# Designing a nanobody against dephospho-CoA kinase

The target is the GTP-dependent dephospho-CoA kinase of Methanosphaera stadtmanae, an enzyme of coenzyme A synthesis. The site spans helices and loops, mixing hydrophobic patches with asparagines and lysines.

Target sequence: MLTLPKYLRSELKKPLGQLYKSIDIIEEKLHQQLSEDKLIISIGDATTKNLIKLNIQPQICIVDNKIEREPVEHKLTHTDNLVHVNNPAGCITDELVKICIDSINTATSNNPVIIEVKGEEDLAVLPCILNAPKDTFILYGQPKEGVVLVCVNEAFNKAKHFYKQLNKE

Starting nanobody: QLQLVESGGGLVQPGGSLRLSCEASGFTFHYFASYWYRQAPGKQRELVAFIFRFGDTDYADSVKGRFTISRDNAKNTVYLQMNSLRPEDTAIYYCVTEVFRGGELDDYWGKGTPVTVSS

Predicted structure:
Amino acid sequence: MLTLPKYLRSELKKPLGQLYKSIDIIEEKLHQQLSEDKLIISIGDATTKNLIKLNIQPQICIVDNKIEREPVEHKLTHTDNLVHVNNPAGCITDELVKICIDSINTATSNNPVIIEVKGEEDLAVLPCILNAPKDTFILYGQPKEGVVLVCVNEAFNKAKHFYKQLNKE
Amino acid sequence: QLQLVESGGGLVQPGGSLRLSCEASGFTFHYFASYWYRQAPGKQRELVAFIFRFGDTDYADSVKGRFTISRDNAKNTVYLQMNSLRPEDTAIYYCVTEVFRGGELDDYWGKGTPVTVSS
């Protein structure tokens, strides 16, 4: 299990990609991503819900247990491929990394996966950047500021730098 | 344990070719990325080429068009095909593999294989 050291917290508050006020601004780019059969990963319940409202279905959605998992549209129109993982706050568990890697290897537009995290899902962005194809988009919310679009090829070196500084426990 | 064994180095004339191999062995690992580094006498170690698990590659400018990195997953082996060799390619070549072990990303280094390009 890896833990976030205090000195990295301020660095990880900075967006890992381009910050946009709303998902609507990049809607066409996201539709193009899917039309090219390229991967979209969403992290966070609000971000995932907003994508689905725009008819953008990420092949991988990573959400926490704090919010009701049964929005009608999310469950009925999207996928029944659901996996569960424990990830305490401020941690990256071996279980989370394994599920992120397995999902990246297997999820498709026809069989998208929901990763339901008991705990916090926000640090999942790091193993996703490190393990996804270089042409992958990752989307996550920046509280009170909007949505961050991560282009994996651009974020890779910074994510690896942070990941190698995490505490081993 | 993951262990890396390099082979294929040796003496070659300028303009010649060599193929380096790096064979990995271990019980359980998630292969992340492999690199070739080289170190000439009295110089700093430099990156030559790398390959990610999905096959994306990149090269140092000094070797682009002459060297090709590749991987055979069935054999757990990474290759460096070196063509049009020059005296300045003379170095010890190191294979480096990054592996996820559980959630930890660890680096493993081979012992190196010497390459000498001279007439």
């Amino acid at each position: 299990m890896l833990t976030l050291p205090k000195y990295l917290r301020s660095e990880l508050k900075k967006p890992l990609g381009q910050l946009y006020k709303s998902i609507d601004i990049i809607e066409e780019k996201l539709h193009q991503q899917l039309s090219e059969d390229k991967l979209i990963i969403s992290i966070g319940d609000a971000t995932t819900k907003n994508l689905i409202k725009l008819n953008i279905q990420p092949q991988i959605c990573i959400v926490d247990n704090k919010i009701e998992r049964e929005p009608v549209e999310h469950k009925l129109t999207h996928t029944d491929n659901l996996v569960h993982v424990n990830n305490p706050a401020g941690c990256i568990t071996d279980e989370l990394v394994k599920i992120c890697i397995d999902s990246i290897n297997t999820a498709t537009s026809n069989n998208p996966v929901i990763i339901e995290v008991k705990g916090e899902e926000d640090l999942a962005v790091l193993p996703c950047i490190l393990n996804a194809p270089k042409d992958t988009f990752i989307l996550y919310g920046q509280p009170k500021e909007g949505v961050v679009l991560v282009c994996v090829n651009e974020a890779f070196n910074k994510a690896k730098h942070f990941y190698k500084q995490l505490n081993k426990e | 344990q993951l262990q890396l064994v390099e082979s294929g180095g040796g003496l070659v004339q300028p303009g010649g070719s060599l193929r380096l191999s790096c064979e990995a062995s271990g019980f359980t690992f998630h292969y992340f990325a492999s690199y070739w580094y080289r170190q000439a006498p009295g110089k700093q170690r430099e990156l030559v080429a790398f390959i990610f698990r999905f096959g994306d590659t990149d090269y140092a400018d000094s070797v682009k068009g002459r060297f090709t990195i590749s991987r055979d997953n069935a054999k757990n082996t990474v290759y460096l095909q070196m063509n049009s060799l020059r005296p300045e390619d003379t170095a010890i070549y190191y294979c480096v593999t990054e592996v996820f072990r559980g959630g930890e990303l660890d680096d493993y280094w081979g012992k190196g294989t010497p390459v000498t390009v001279s007439s």

Numbering is sequential along each chain, and residues belong to the nanobody unless marked as the target's. Every verdict on binding, like every structure here, comes from a prediction rather than a measurement.

At the start, Arg53 in CDR2 hydrogen-bonds to target Asn105, Phe54 and Phe100 cover largely hydrophobic surface, and acidic CDR3 residues pair with target lysines. Each mutant is built on and compared with the template, the best design so far.

## 1. Positions 53 and 100

What happens on changing Arg53 to Gln in CDR2 and Phe100 to Val in CDR3?

Predicted binding is greatly reduced. In the template, Arg53 bonds to target Asn105, and Phe100 lies against target Val97, Ile101, Leu130, Asn131 and Tyr163. Valine may be too small for that patch, but the mutant cannot be placed reliably, and either mutation could be responsible.

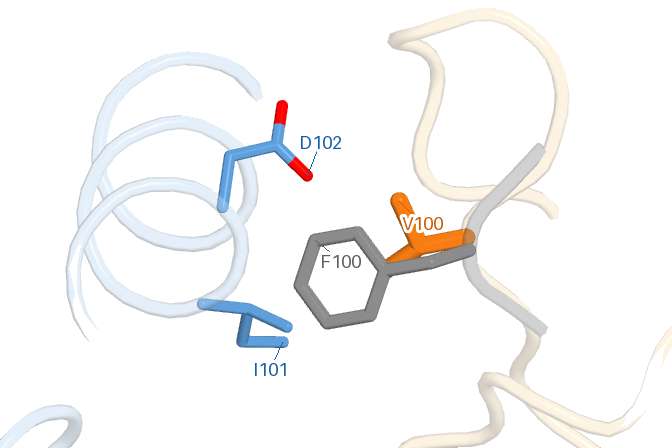
Phe100 to Val near target Ile101 and Asp102, with the old binder overlaid on the new pose; old side chains are gray, new ones orange and target residues blue. These views use one predicted model apiece and draw its polar contacts as dashes; the text follows the consensus of the predictions, so the two can differ.

## 2. Positions 98 and 103

How do Glu98 to Asp and Gly103 to Ala, both in CDR3, fare?

The pair is expected to help, and becomes the template. Ala103 keeps the backbone hydrogen bonds to target Asp94 and Tyr163 while adding packing against target Leu2, Ile92 and Asp94. The shorter Asp98 keeps the salt bridge to target Lys160 but loses target Lys164, and Phe32 leaves target Leu130 and Phe156. The added methyl group plausibly supplies the gain, though it is not tested alone.

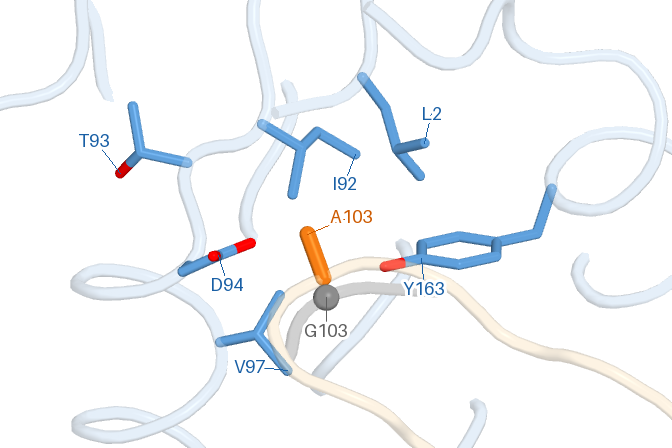
Gly103 to Ala among target Leu2, Ile92, Thr93, Asp94, Val97 and Tyr163.

## 3. Positions 32 and 53

What follows from Phe32 to Gly in CDR1 with Arg53 to Ser?

Predicted binding is reduced, so the template stays. Phe32 has no stable contact to lose, and glycine only grazes target Asn131. Serine retains arginine's hydrogen bond to the target Asn131 backbone but loses target Asn105. Shorter reach or a looser CDR1 could explain the decline.

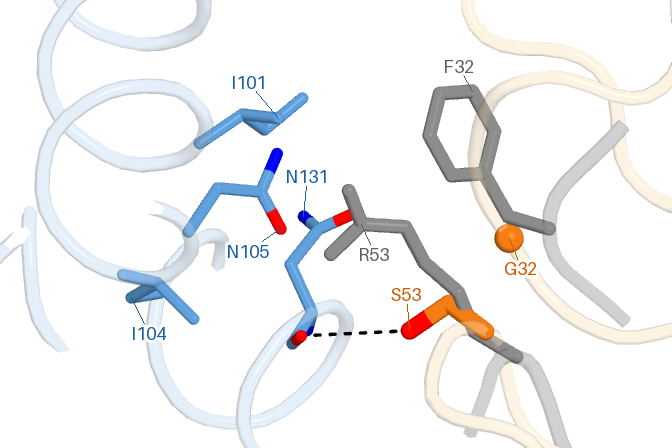
Arg53 to Ser and Phe32 to Gly near target Asn105 and Asn131.

## 4. Position 52

What does Phe52 to Asn do in CDR2?

It improves predicted binding and is carried forward. Phe52 rests on target Lys134 and Phe156, whereas asparagine only brushes target Ala132 and Lys134. Phe50 now packs against target Phe156, suggesting that removing one ring lets its neighbor settle in.

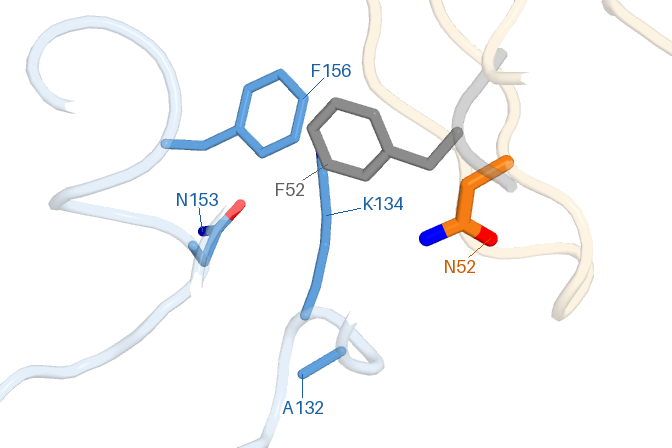
Phe52 to Asn beside target Ala132, Lys134, Asn153 and Phe156.

## 5. Positions 53, 54, 56 and 58

Suppose CDR2 takes Arg53 to Asn, Phe54 to Met, Asp56 to Gln and Asp58 to Ser. What results?

Predicted binding is essentially unchanged, and the template is kept. The pose shifts: Asn53 and Met54 both meet target Asn105, Gln56 makes only faint contact, and Ser58 replaces a salt bridge to target Lys134 with packing and a bond to its backbone. Phe50 leaves target Phe156 as Tyr37 arrives there. Gains and losses apparently balance.

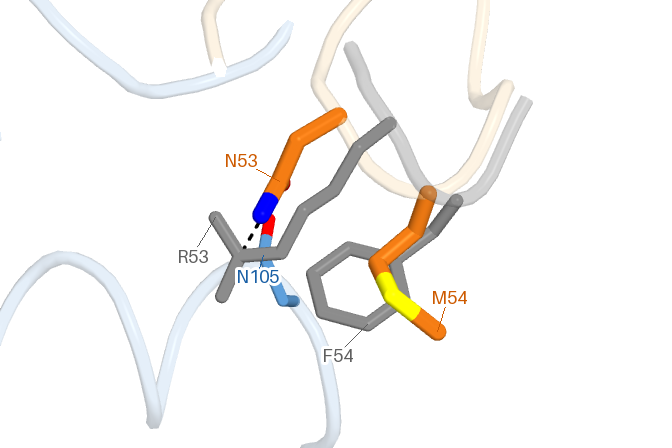
Phe54 to Met and Arg53 to Asn near target Asn105, with the old binder overlaid on the new pose.

## 6. Position 106

How does Asp106 to Thr in CDR3 compare?

Predicted binding stays about level, and the mutation is not adopted. The salt bridge to target Lys168 disappears, as does the Leu105 backbone bond to target Lys164. These contacts seem to contribute little on balance.

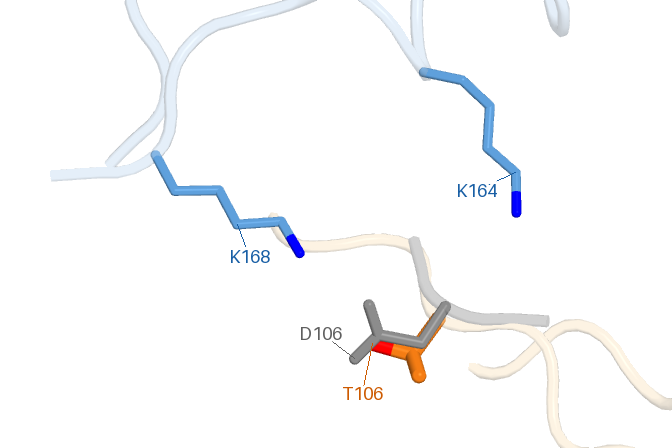
Asp106 to Thr beside target Lys164 and Lys168.

## 7. Positions 52, 53, 54 and 56

What comes of Asn52 to Glu, Arg53 to Tyr, Phe54 to Tyr and Asp56 to Val?

Together they are expected to hurt badly. Tyr53 loses arginine's hydrogen bonds to target Asn105 and Asn131, Val56 cannot bond to the target Lys134 backbone as aspartate does, and Asp107 loses target Lys164. New contacts, including Tyr54 with target Asn105 and Glu52 with target Phe156, apparently fail to compensate.

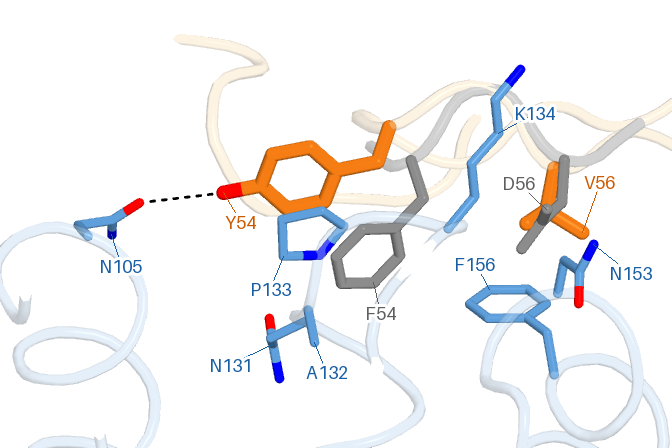
Phe54 to Tyr and Asp56 to Val near target Asn105, Pro133, Lys134 and Phe156, with the old binder overlaid on the new pose.

## 8. Positions 53, 56, 103 and 106

What about Arg53 to Tyr, Asp56 to Tyr, Ala103 to His and Asp106 to Tyr?

Predicted binding falls sharply. No trustworthy pose emerges, so the new contacts are unknown. Rings replace the polar partners of target Asn105, Asn131, Lys134 and Lys168, as well as the small alanine beside target Asp94. Lost bonds and crowding are both possible causes.

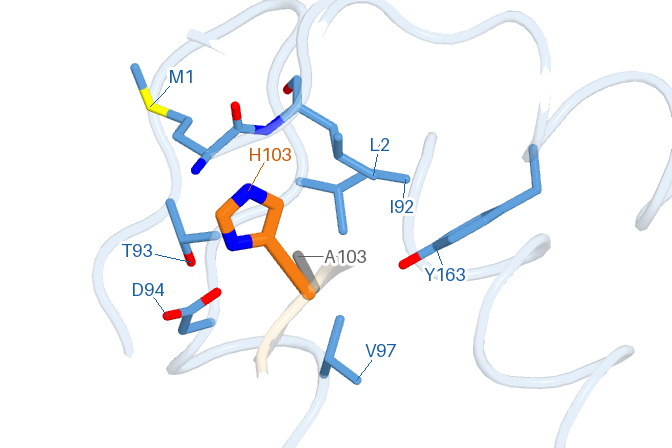
Ala103 to His near target Leu2, Ile92, Asp94 and Tyr163.

## 9. Positions 52 and 53

What is the effect of Asn52 to Glu with Arg53 to Asn?

This mutant has much lower predicted binding. Glu52 and Asp56 gain salt bridges to target Lys134, but Asn53 keeps only the bond to the target Asn131 backbone. Phe50 also leaves target Phe156, and Asp56 loses the target Lys134 backbone. The added charge pairing seems a poor trade for those contacts.

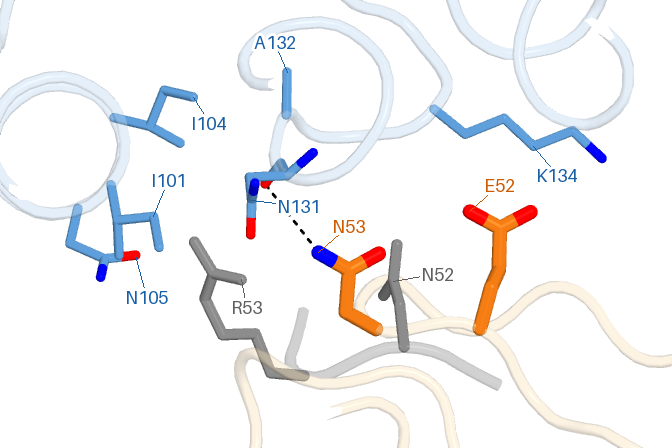
Arg53 to Asn and Asn52 to Glu near target Asn105, Asn131 and Lys134.

## 10. Positions 31, 50, 102 and 107

How does a mutant with Tyr31 to Leu, Phe50 to Asp, Gly102 to Asn and Asp107 to Tyr perform?

Predicted binding is severely reduced, and the pose is uncertain. Tyr31 and Gly102 have little contact in the template. Likelier causes are the charge introduced where Phe50 meets target Phe156, and removal of the acid that pairs with target Lys164.

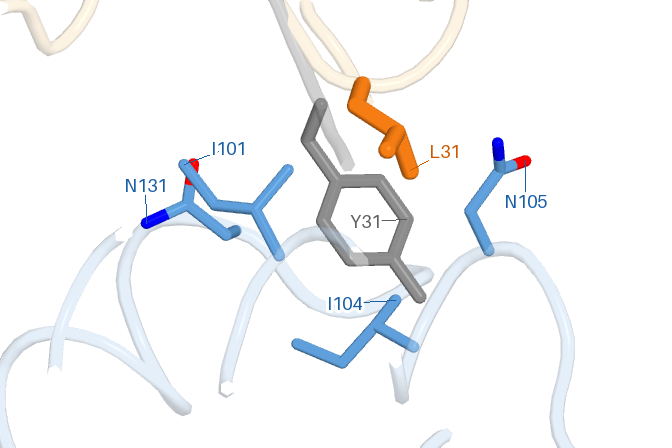
Tyr31 to Leu near target Ile101, Ile104, Asn105 and Asn131, with the old binder overlaid on the new pose.

## 11. Positions 29, 30, 33 and 106

What if Phe29 to Leu, His30 to Gly and Ala33 to Val in CDR1 accompany Asp106 to Thr?

Predicted binding is improved, and all four enter the template. Val33 reaches the ring of target Phe156, which alanine does not, and Asp107 gains a salt bridge to target Lys160. Positions 29 and 30 have no lasting contact before or after. Thr106 again gives up target Lys168; since that is neutral alone, the benefit probably comes from CDR1, perhaps through valine's hydrophobic packing.

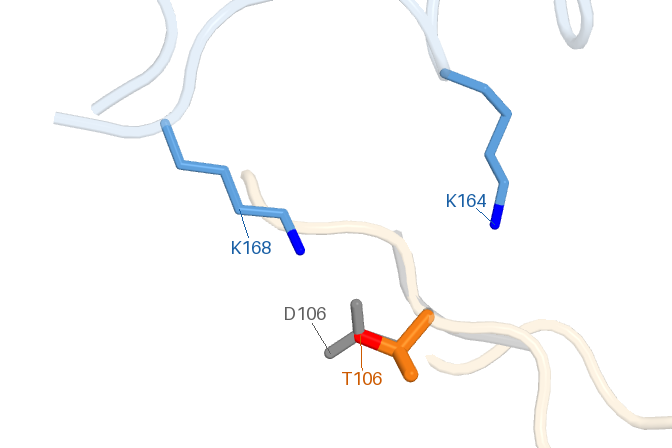
Asp106 to Thr with target Lys164 and Lys168.

## 12. Positions 32, 33, 53 and 104

Where do Phe32 to Gly, Val33 to Ile, Arg53 to Ser and Glu104 to Val lead?

They are expected to hurt. Ile33 still meets target Phe156, and Val104 still meets target Lys168. Ser53, however, loses target Asn105 and Asn131, while Asp107 loses target Lys160. Mutant 3 shares the mutations at 32 and 53, which casts suspicion on that pair.

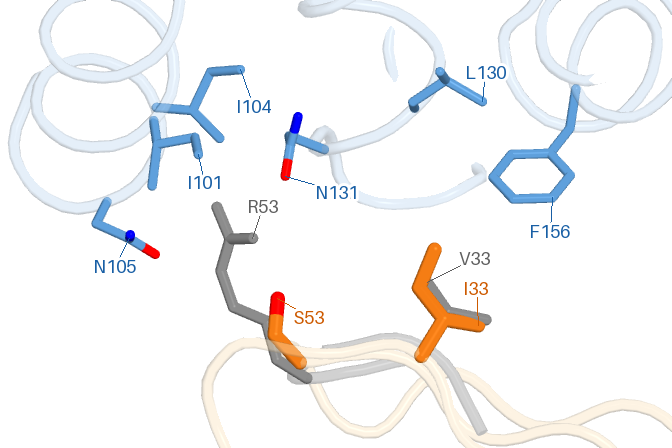
Arg53 to Ser and Val33 to Ile near target Asn105, Asn131 and Phe156.

## 13. Positions 33, 34, 53 and 104

How do Val33 to Thr, Ser34 to Thr, Arg53 to Lys and Glu104 to Asp turn out?

The set reduces predicted binding. Lys53 bonds to target Asn105 but misses target Asn131, suggesting that charge alone cannot replace arginine's branched hydrogen-bond donor. The more polar Thr33 only skims target Phe156, which Phe50 also leaves, and position 34 remains out of contact. New salt bridges, including Asp104 to target Lys168, do not appear to cover these losses.

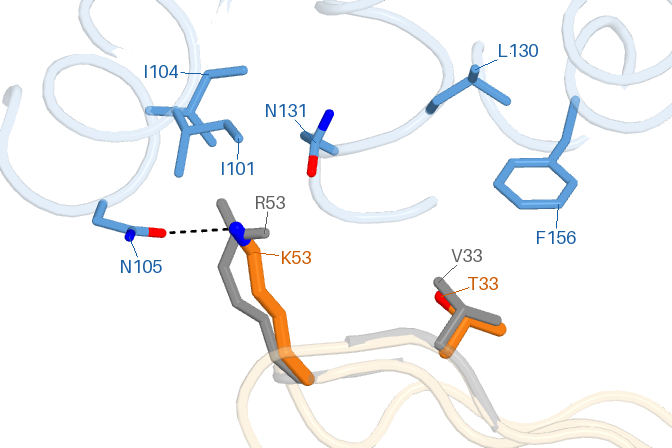
Arg53 to Lys and Val33 to Thr near target Asn105, Asn131 and Phe156.

## 14. Position 54

What does Phe54 to Ala do on its own?

It is expected to hurt. The ring covers target Ile104, Ala132 and Pro133, while alanine reaches only the proline. Arg53 also loses its hydrogen bonds to target Asn105 and Asn131, so Phe54 may both fill the patch and position its neighbor.

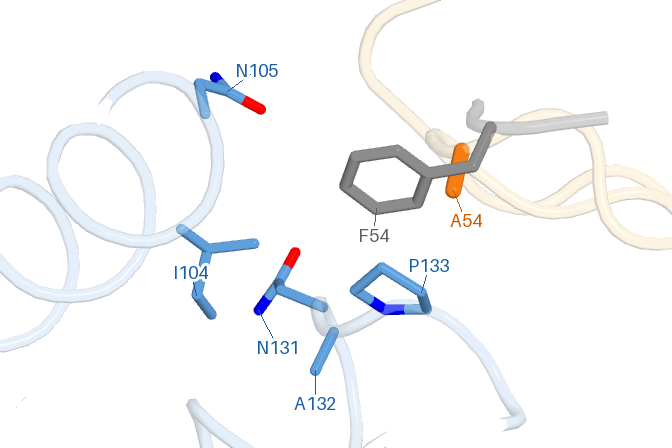
Phe54 to Ala beside target Ile104, Asn105, Asn131, Ala132 and Pro133.

## 15. Positions 103 and 107

What happens with Ala103 to Tyr and Asp107 to Tyr?

Predicted binding drops steeply, leaving no dependable pose to inspect. Tyrosine cannot reproduce the Asp107 salt bridges to target Lys160 and Lys164, and may crowd alanine's place beside target Leu2 and Ile92. The two effects cannot be separated.

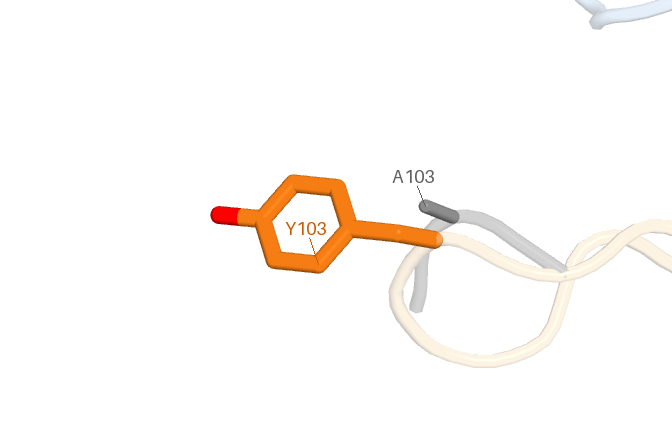
Ala103 to Tyr, with the old binder overlaid on the new pose and no target residue near enough to draw.

## 16. Positions 53 and 103

How does Arg53 to Ser combine with Ala103 to Phe?

The combination is expected to hurt greatly. Ser53 loses target Asn105 and Asn131, and Asp107 loses target Lys160. Phe103 keeps the backbone bonds and lies against target Met1, Leu2, Thr93 and Asp94, though no longer target Ile92. The decline exceeds that of the other Ser53 mutants, hinting that bulk at 103 is costly, but the contacts do not fully explain its size.

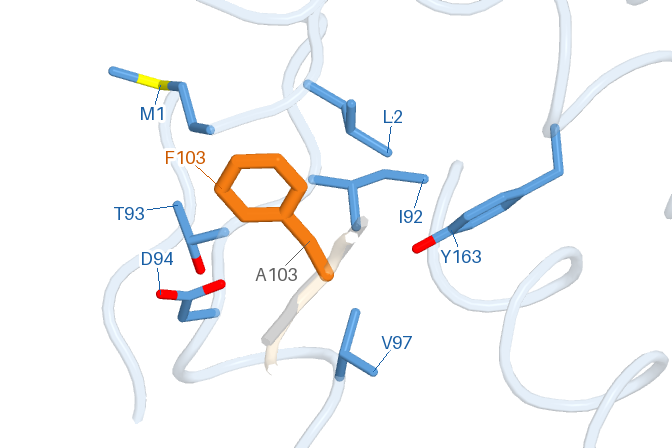
Ala103 to Phe among target Met1, Leu2, Ile92, Thr93, Asp94 and Tyr163.

## The resulting design

Mutant 11 is the best overall, with predicted binding greatly improved over the start. It carries Phe29 to Leu, His30 to Gly, Ala33 to Val, Phe52 to Asn, Glu98 to Asp, Gly103 to Ala and Asp106 to Thr, and its interface is modelled with confidence.

Final sequence: QLQLVESGGGLVQPGGSLRLSCEASGFTLGYFVSYWYRQAPGKQRELVAFINRFGDTDYADSVKGRFTISRDNAKNTVYLQMNSLRPEDTAIYYCVTDVFRGAELTDYWGKGTPVTVSS

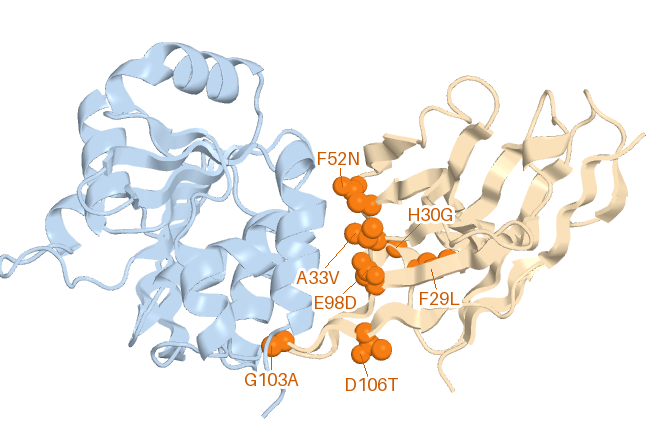
The final complex, with the target pale blue, the binder pale orange and side chains that differ from the start as orange spheres.

## What this target wants

The predictions favor hydrophobic side chains on the target's nonpolar patches: Val33 and Phe50 on target Phe156, Phe54 on target Ile104, Ala132 and Pro133, and Phe100 among target Val97, Leu130 and Tyr163. They prefer asparagine to phenylalanine at 52, and appear to favor a small alanine at 103, whose backbone bonds to target Asp94 and Tyr163.

Among polar contacts, they favor Arg53 spanning target Asn105 and Asn131, Asp56 at the target Lys134 backbone, and acids at 98 and 107 facing target Lys160 and Lys164. The acid at 106 is dispensable. Arg53 is never mutated alone, but every mutant lacking it fares worse except one that shifts pose.

The predictions argue against trimming Phe54 to alanine. Less certainly, because the evidence comes from combined mutations, they also disfavor rings at 103 or 107 and acids at 50 or 52.